# Designing a minibinder against a GPP34 family phosphoprotein

The target was a GPP34 family phosphoprotein from Mycobacteriaceae.

Target sequence: MPQIAEDLLLLLLNNASGRPLLDKNRRSQALAAAIVLDLALAQRVRPATHGEPAKAGHLLVLQAPDIGDPVLDRAIHRLRRRPMDPAEAITKVGRGVNSQMLHRLEITGDIHTVRMGNRLFPEKYWPVTNNERANAVRQGVTDALFHYTAPSPSTAAIIAVLHGVNGFDAILSLDPVGKQQVSRWSQTIADGGWAAQTRDNRGPAVNLAVTAAVIAAALHSMN

Starting binder: SLFKFGEDELIENPDVKYVADAVEDLLNQLLERDLVTKKQAKEFKKKFKKIIKKFKEEEEEFEDFLKEHKKFMYEWFGKNPKAFEFFMEFLQ

A model of the two together, with the target as the first chain:
């Protein structure tokens, strides 16, 4: 289940109108990055370290049977041919990712589709159906950024991705002081500072934190 | 109908198919009213099929397809003033 990517997309939809809040390019990169982080949490992807045959920071797909999730398996198949530069990985996973994740949230019942406009140029919007989930995602992000609550691994990954694409202006209304605070805290979270507070969950959470730092840096270089 | 899209070329995306059916309806109505020639309709269809092919081959989002499709429609009908007013009516 690509929970990080699902929660991120819910955060990037206006609750009332269902309009996307981030431009298409950054939204595609963010969703692709979130899917890679879902794979890291599932221990199917990790960055290479020094002394390996692959270049340090390149993403490695671990050999295992398909997960059985269409979103995750599509990403695995796109990434498994060779160790991959993180920016290239984001680009390859990002092709068609908006439609893929919108369809996924329709199937889960968290959004529904509204078609408007004329037959030749129909417009689609995705109003949120599951407001409780969407509000919980938003609350988790705001608690971490403004109340200094230790984020869950999923919330930390979302913050790292949004930091990397410079996407907080699309979802938060901030004055210059607030922008500076969000920038500093989101940087700290993206660097993996949250993982030091989760001593009891080392394997998957540590892999997520390490991979999120690599992914956030790659997103930053692409924007 | 005088012209069909998609039966010889599989249109798998339901949103793209919905648009293609509307375009086919528009072209048939323009032909019925002598607002375009058969040659003009064939040219239009060929160019529209290229947009569908690009969408499939490049794994585009529907938003990308729609933007290119809309630009193409306005440019083409802008060069065909006899058909332009009916195109604008069809949009209503």
């Amino acid at each position: 289940m690509p929970q990080i990517a699902e929660d991120l997309l819910l955060l990037l939809l206006n609750n009332a109108s269902g309009r996307p809040l981030l431009d298409k390019n950054r939204r595609s990169q963010a969703l692709a990055a979130a899917i890679v982080l879902d794979l890291a949490l599932a221990q199917r992807v990790r960055p290479a370290t020094h002394g390996e045959p692959a270049k340090a920071g390149h993403l490695l797909v671990l050999q295992a049977p398909d997960i059985g999730d269409p979103v995750l398996d599509r990403a695995i198949h796109r990434l498994r041919r060779r160790p991959m530069d993180p920016a290239e990985a984001i680009t390859k996973v990002g092709r068609g990712v908006n439609s893929q994740m919108l369809h996924r949230l329709e199937i889960t019942g968290d959004i529904h589709t509204v078609r408007m406009g004329n037959r030749l140029f129909p417009e689609k919007y995705w109003p949120v159906t599951n407001n409780e989930r969407a509000n919980a995602v938003r609350q988790g992000v705001t608690d971490a950024l403004f109340h200094y609550t230790a984020p869950s691994p999923s919330t930390a990954a979302i913050i790292a991705v949004l930091h990397g694409v410079n996407g907080f202006d699309a979802i938060l209304s901030l004055d210059p002081v607030g922008k500076q605070q969000v920038s500093r805290w989101s940087q700290t979270i993206a660097d993996g500072g949250w993982a030091a507070q989760t001593r009891d969950n080392r394997g998957p959470a540590v892999n997520l934190a390490v991979t999120a730092a690599v992914i956030a840096a790659a997103l930053h270089s692409m924007n | 109908s005088l012209f069909k899209f998609g039966e010889d070329e599989l249109i798998e995306n339901p949103d793209v198919k919905y648009v293609a059916d509307a375009v086919e309806d528009l072209l048939n109505q323009l032909l019925e009213r002598d607002l375009v020639t058969k040659k003009q309709a064939k040219e239009f269809k060929k160019k529209f099929k290229k947009i569908i092919k690009k969408f499939k081959e490049e794994e585009e989002e529907f938003e990308d397809f729609l933007k290119e499709h809309k630009k193409f429609m306005y440019e083409w009908f802008g060069k065909n003033p006899k058909a332009f007013e009916f195109f604008m009516e069809f949009l209503q």

All the structures and outcomes here were computed from models of the interface, and none was measured.

## The binder's loops and the target's Gly96–Ser99 stretch

The first step, Phe5→Leu + Gly6→Ala, was predicted to be harmless, leaving the design about level. Both positions lay in a binder loop that made no steady contact with the target before or after. The starting design remained the parent, meaning the best design so far, on which the next step was built.

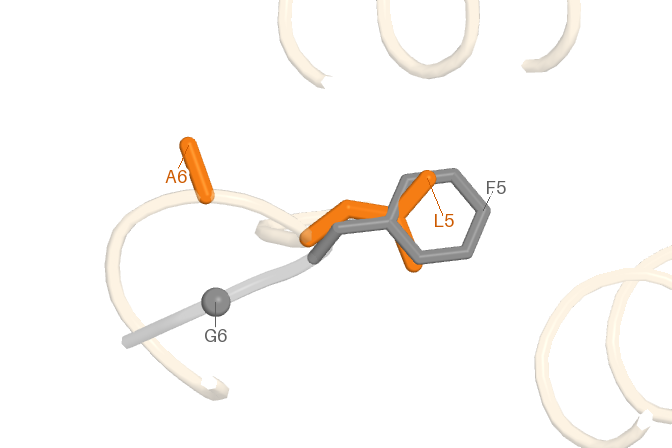
Phe5→Leu + Gly6→Ala, with old side chains in gray and new ones in orange; target residues are blue in close-ups, but none is near enough to appear here. Dashes in these pictures mark polar contacts in a single prediction; a bond that most other predictions lack is treated as absent in the text.

Next came Ala22→Tyr + Glu61→Gln + Leu91→Thr, predicted to be harmful. In the parent, Ala22 in helix 1 and Leu91 in helix 4 both touched the target's Leu120, while the loop residue Glu61 hydrogen-bonded to the target's backbone from Gly96 to Ser99. The variant could not be placed reliably on the target, so we cannot say which substitution mattered. None was kept.

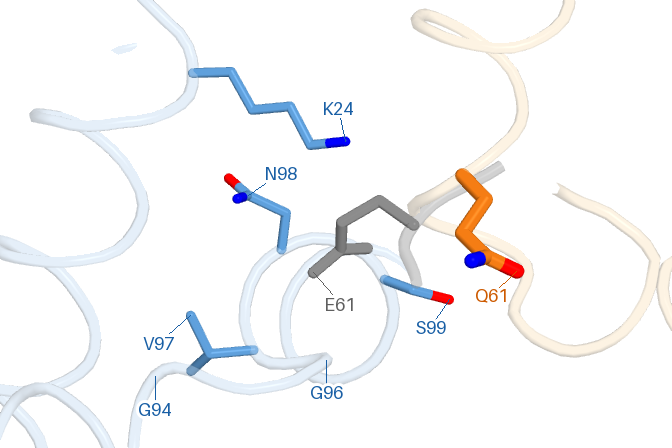
Glu61→Gln beside the target's Lys24, Gly94 and Gly96–Ser99.

For Ala22→Ile + Glu61→Thr, the predicted effect was also harmful, and the parent stayed. Ile22 rested against the target's Arg119 and Leu120, just as alanine had. Thr61, however, lost the glutamate's hydrogen bonds and only grazed the target's Lys24. The binder's Glu60 picked up contacts with the target's Gly96 and Val97, but its neighbour Glu59 lost a salt bridge to the target's Arg78. A short, neutral threonine was probably a poor replacement for a carboxylate here.

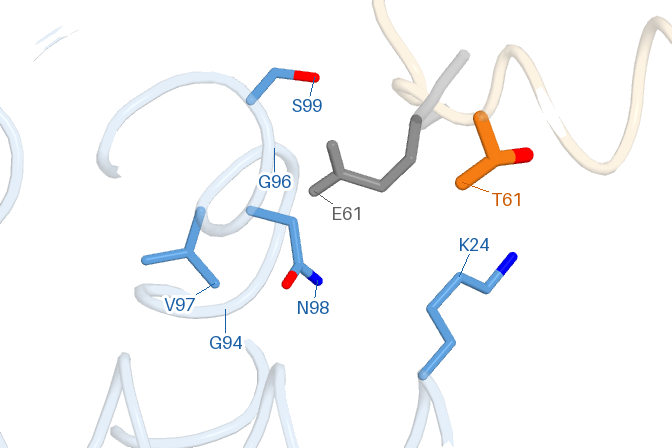
Glu61→Thr with the target's Lys24, Gly94 and Gly96–Ser99.

Lys49→Ile + Glu61→Asp + Lys70→Arg was predicted to be helpful. Asp61 hydrogen-bonded to both the backbone and the side chains of the target's Asn98 and Ser99, and it added a salt bridge to the target's Lys24. Position 49 in helix 2 had no steady contact either way, and Arg70 in helix 3 lay against the target's Phe121 as lysine had. The contacts suggested that the shorter acid suited this site, although aspartate was never tried alone. All three substitutions entered the new parent.

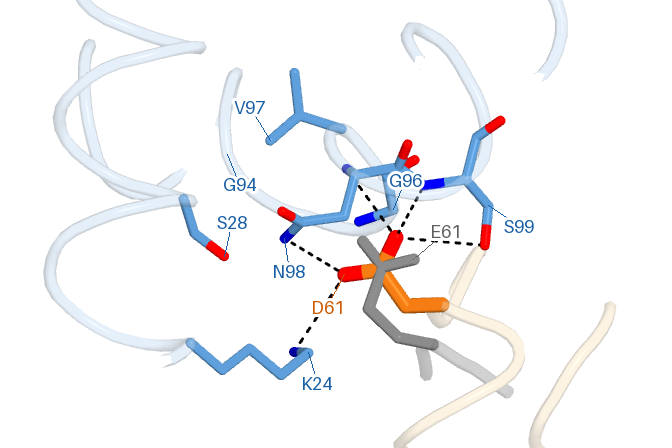
Glu61→Asp among the target's Lys24, Ser28, Gly94 and Gly96–Ser99.

## Helix 3 and its surroundings

The following step, Phe5→Leu + Leu66→Met, was predicted to be helpful too. In the parent, Leu66 in helix 3 touched only the target's Pro122, whereas Met66 reached the adjacent Phe121 as well, although the binder's Phe62 lost its contact with that proline. Methionine is long and flexible, and it may have fitted better against the two rings. Leu5 still had no steady partner, which made Met66 the likelier contributor without proving it. Both were carried forward.

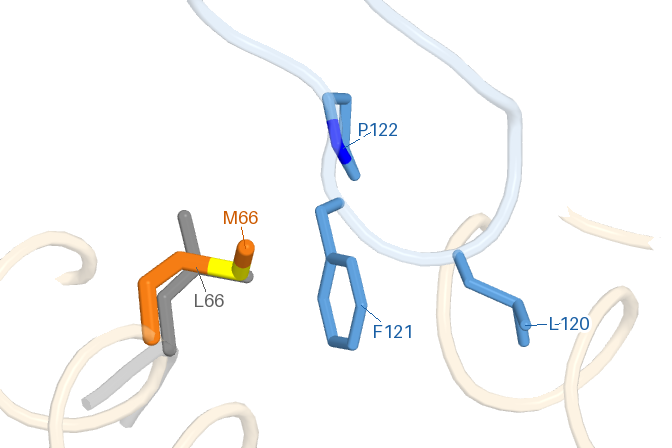
Leu66→Met next to the target's Leu120, Phe121 and Pro122.

On that parent, Glu58→Phe + Glu59→Tyr was predicted to be very harmful, and it was dropped. Glu58, in helix 2, had only brushed the target's Arg95, but the loop residue Glu59 had formed salt bridges with the target's Arg78 and Arg95 and a backbone hydrogen bond with its Gly96. The new rings found other target partners: His103 for Phe58, and Arg74 and Gln100 for Tyr59. The binder's Asp61 also lost its hydrogen bonds to the target's Asn98. Removing negative charge opposite these arginines seemed to displace the loop.

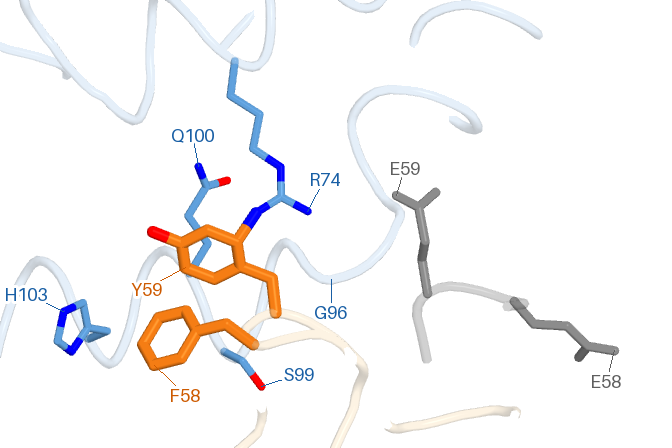
Glu58→Phe + Glu59→Tyr near the target's Arg74, Gly96, Ser99, Gln100 and His103, with the old binder laid onto the new pose.

Then came Val36→Lys + Glu75→Ser, whose predicted effect was harmful. Neither position 36, in a loop, nor position 75, in helix 3, touched the target steadily in either design, so the contacts did not explain this result. The parent was retained.

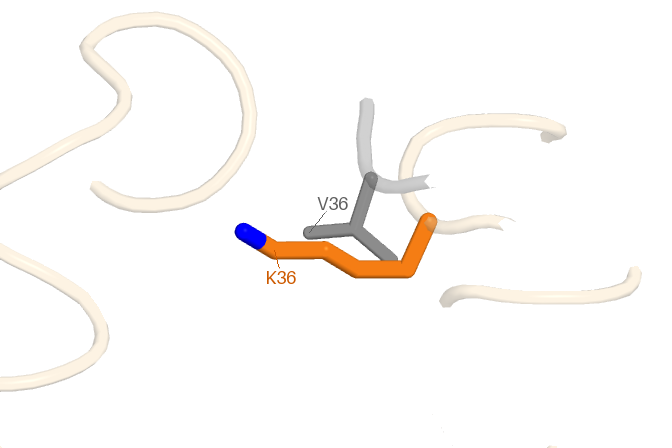
Val36→Lys, with no target residue near enough to draw.

Phe62→Trp + Glu63→Met, both in helix 3, was predicted to be strongly harmful and was discarded. Glu63 had leaned on the target's Lys24 and paired with its Arg27, while Met63 merely skimmed the target's Pro20 and Trp126. Position 62 exchanged a backbone hydrogen bond to the target's Ser99 for packing against its Lys124, and the binder's Asp61 lost part of its network. The missing charge, the larger ring or both could have been responsible.

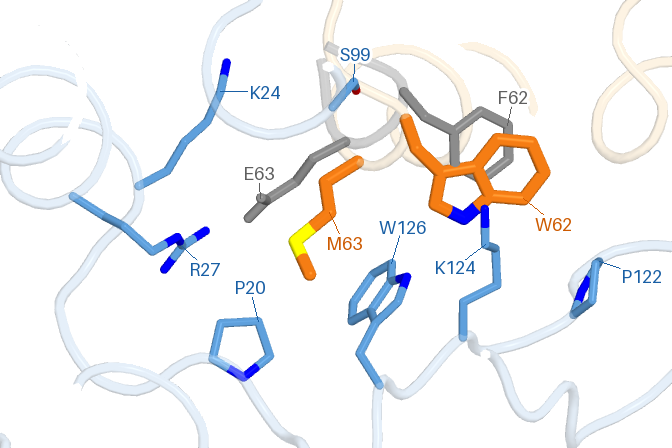
Phe62→Trp + Glu63→Met with the target's Pro20, Lys24, Arg27, Ser99, Pro122, Lys124 and Trp126.

## Around the target's Leu120 and Phe121

With Phe3→Tyr + Tyr74→Phe, the prediction was a harmless change. Position 3, in a loop, had no steady contact before or after. In helix 3, Phe74 met the target's Phe121 just as tyrosine had, suggesting that this packing needed no hydroxyl group. With nothing gained, the parent stood.

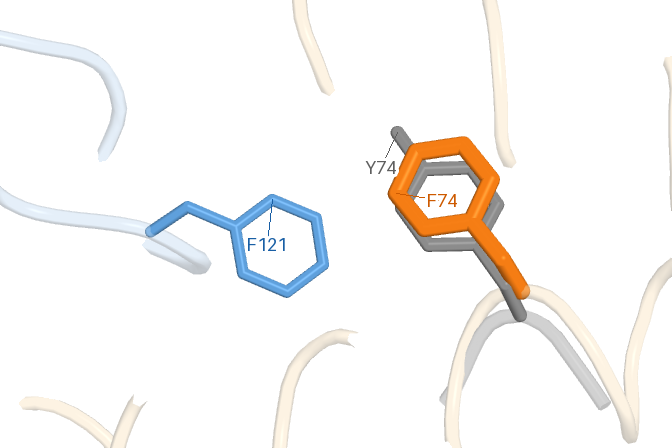
Tyr74→Phe beside the target's Phe121.

Glu63→Gly + Leu91→Tyr was predicted to be very harmful, and neither substitution was kept. Gly63 gave up the contacts with the target's Lys24 and Arg27, and glycine also tends to destabilize helices. Tyr91 still touched the target's Phe121 but traded its hydrophobic Leu120 for the polar Asn118. Elsewhere, the binder's Val23 lost that same leucine, and Glu59 switched from the target's Arg95 to Arg74. Both the charged and the nonpolar patch were disturbed, so we cannot divide the blame.

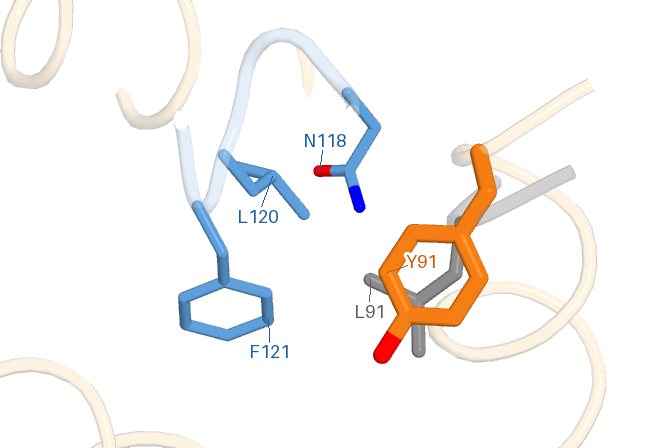
Leu91→Tyr with the target's Asn118, Leu120 and Phe121.

The step Phe62→Trp + Met73→Gln + Phe87→Tyr came out as harmful in the prediction, leaving the parent in place. Met73 in helix 3 and Phe87 in helix 4 had each pressed against the target's Leu120 and Phe121. Gln73 kept only the phenylalanine, Tyr87 hardly reached either, and the binder's Tyr74 lost its packing there too. Trp62 again met the target's Lys124, and now hydrogen-bonded to the backbone of its Pro122. Polar groups plausibly loosened the fit around the target's hydrophobic side chains, though the tryptophan may have contributed.

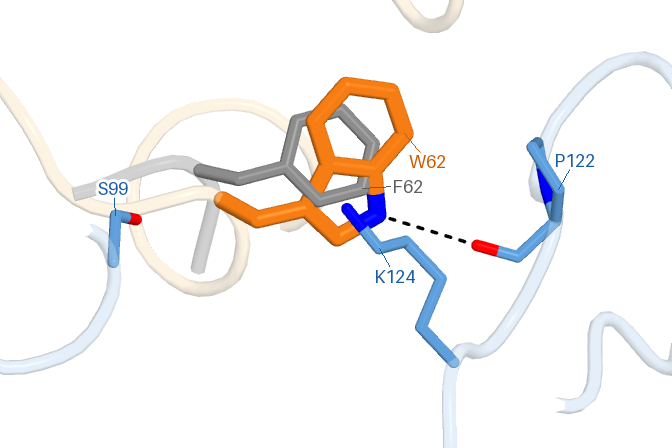
Phe62→Trp near the target's Ser99, Pro122 and Lys124.

## The loop and helix facing the target's Lys24

Ala22→Val + Asp61→His + Glu63→Tyr was predicted to be severely harmful and was set aside. Val22 preserved alanine's contacts with the target's Arg119 and Leu120. His61 lost the aspartate's hydrogen bonds and salt bridge, keeping only a faint touch on the target's Lys24, and Tyr63 found no steady partner. Farther off, the binder's Tyr18 came away from the target's Arg115 and Arg119. Losing both acids from this basic surface was the likeliest cause.

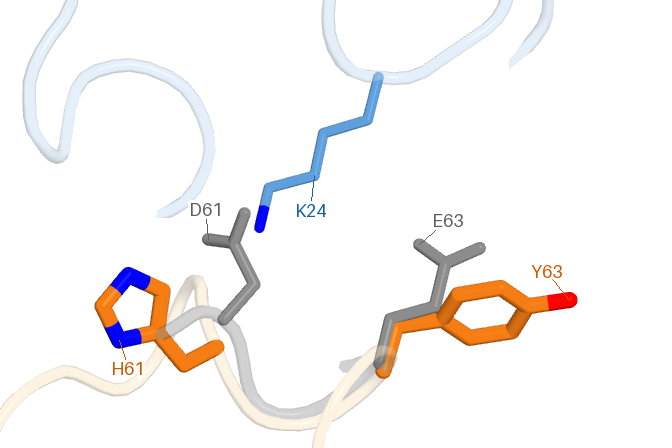
Asp61→His + Glu63→Tyr and the target's Lys24, with the old binder superimposed on the new pose.

For Asp61→Lys + Asp64→Arg, the predicted effect was again very harmful. Both aspartates, one in the loop and one in helix 3, had formed salt bridges with the target's Lys24, and neither replacement held any steady contact. The binder's Glu63 took up a salt bridge with that lysine, but Glu59 lost the target's Arg78. Reversing the charges probably turned attraction into repulsion, and lysine could not accept the hydrogen bonds that aspartate had. The parent was unchanged.

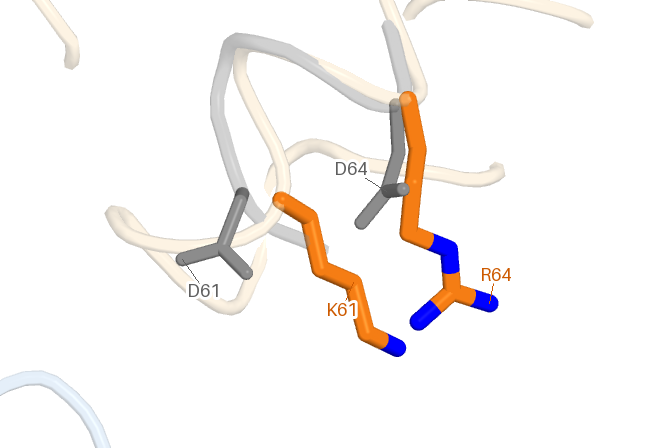
Asp61→Lys + Asp64→Arg, with the old binder laid onto the new pose and no target residue close enough to show.

Glu60→Leu + Lys67→Glu was predicted to be harmless, about level with the parent, and was not adopted. Loop position 60 only brushed the target's Gly96 with either side chain, and position 67 in helix 3 had no steady contact. Apparently not every acid in this loop mattered: Glu60, unlike its neighbours, had no salt bridge to the target to lose.

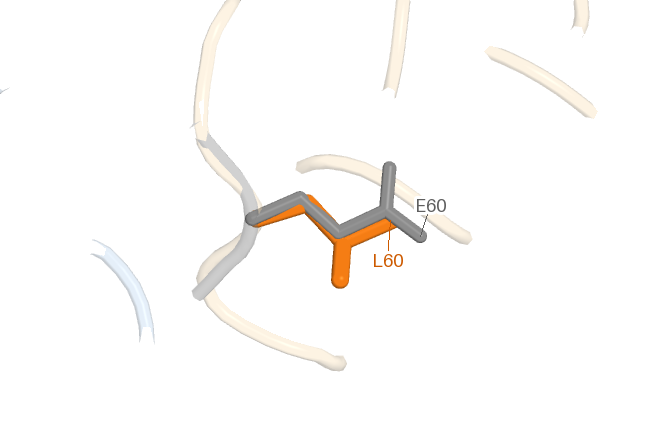
Glu60→Leu, with no target residue within drawing distance.

Val19→Ser + Asp61→Gly was predicted to be strongly harmful, so the parent remained. In helix 1, Ser19 replaced valine's packing against the target's Pro122 with a hydrogen bond to the backbone of its Leu120. Gly61, lacking a side chain, kept none of the aspartate's contacts. The binder's Glu60 gained contacts with the target's Lys24, Gly96 and Val97, but these evidently did not compensate. The result fitted a need for an acid at position 61, though the lost valine may also have counted.

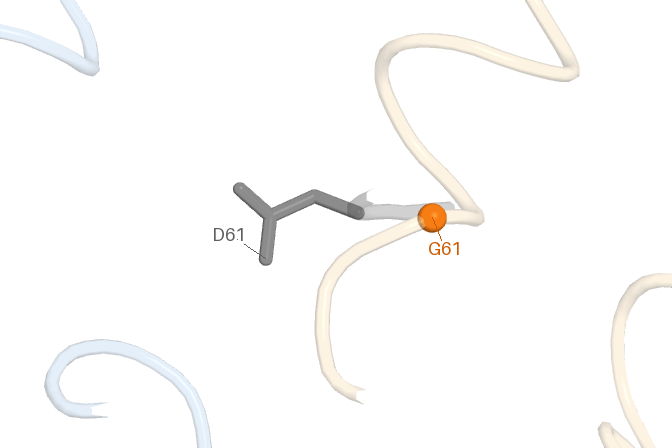
Asp61→Gly, with the old binder overlaid on the new pose and no target residue near enough to appear.

## The whole interface

The best design carried Phe5→Leu + Lys49→Ile + Glu61→Asp + Leu66→Met + Lys70→Arg. It was predicted to be far better than the start, and its interface was modelled with confidence.

Final binder: SLFKLGEDELIENPDVKYVADAVEDLLNQLLERDLVTKKQAKEFKKKFIKIIKKFKEEEEDFEDFMKEHRKFMYEWFGKNPKAFEFFMEFLQ

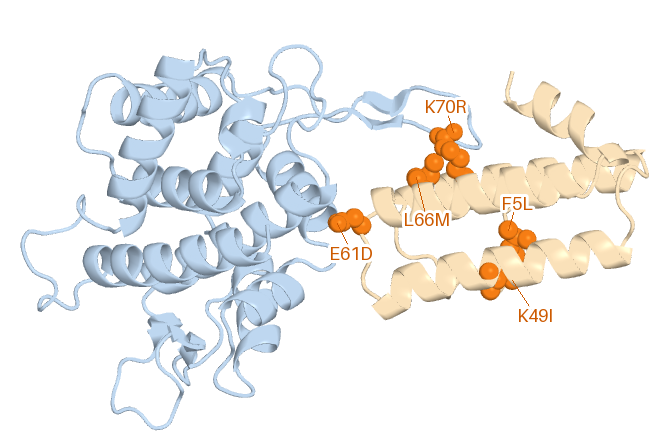
The final complex, with the target in pale blue, the binder in pale orange and the side chains that differ from the start as orange spheres.

So what did this target want from a binder? First, the predictions favored acids facing its basic residues: Glu59 against the target's Arg78 and Arg95, Glu63 against its Arg27, and Asp61 and Asp64 against its Lys24. Asp61 also hydrogen-bonded to the target's Val97–Ser99 backbone, and every variant without an acid at position 61 fared worse, although each carried other substitutions. The binder's Asp15 and Asp25, never varied, added salt bridges to the target's Arg115, Lys124 and Arg119.

Second, they favored a largely nonpolar cradle for the target's Leu120, Phe121 and Pro122. The binder built it mainly from Tyr18, Val19, Ala22, Val23 and Leu26 in helix 1, Met66, Met73 and an aromatic ring at position 74 in helix 3, and Phe87, Phe90 and Leu91 in helix 4.

By the same predictions, the thing to avoid was neutralizing or reversing the acids at positions 59, 61, 63 and 64. With less certainty, they also argued against tryptophan at position 62 and against making the cradle more polar.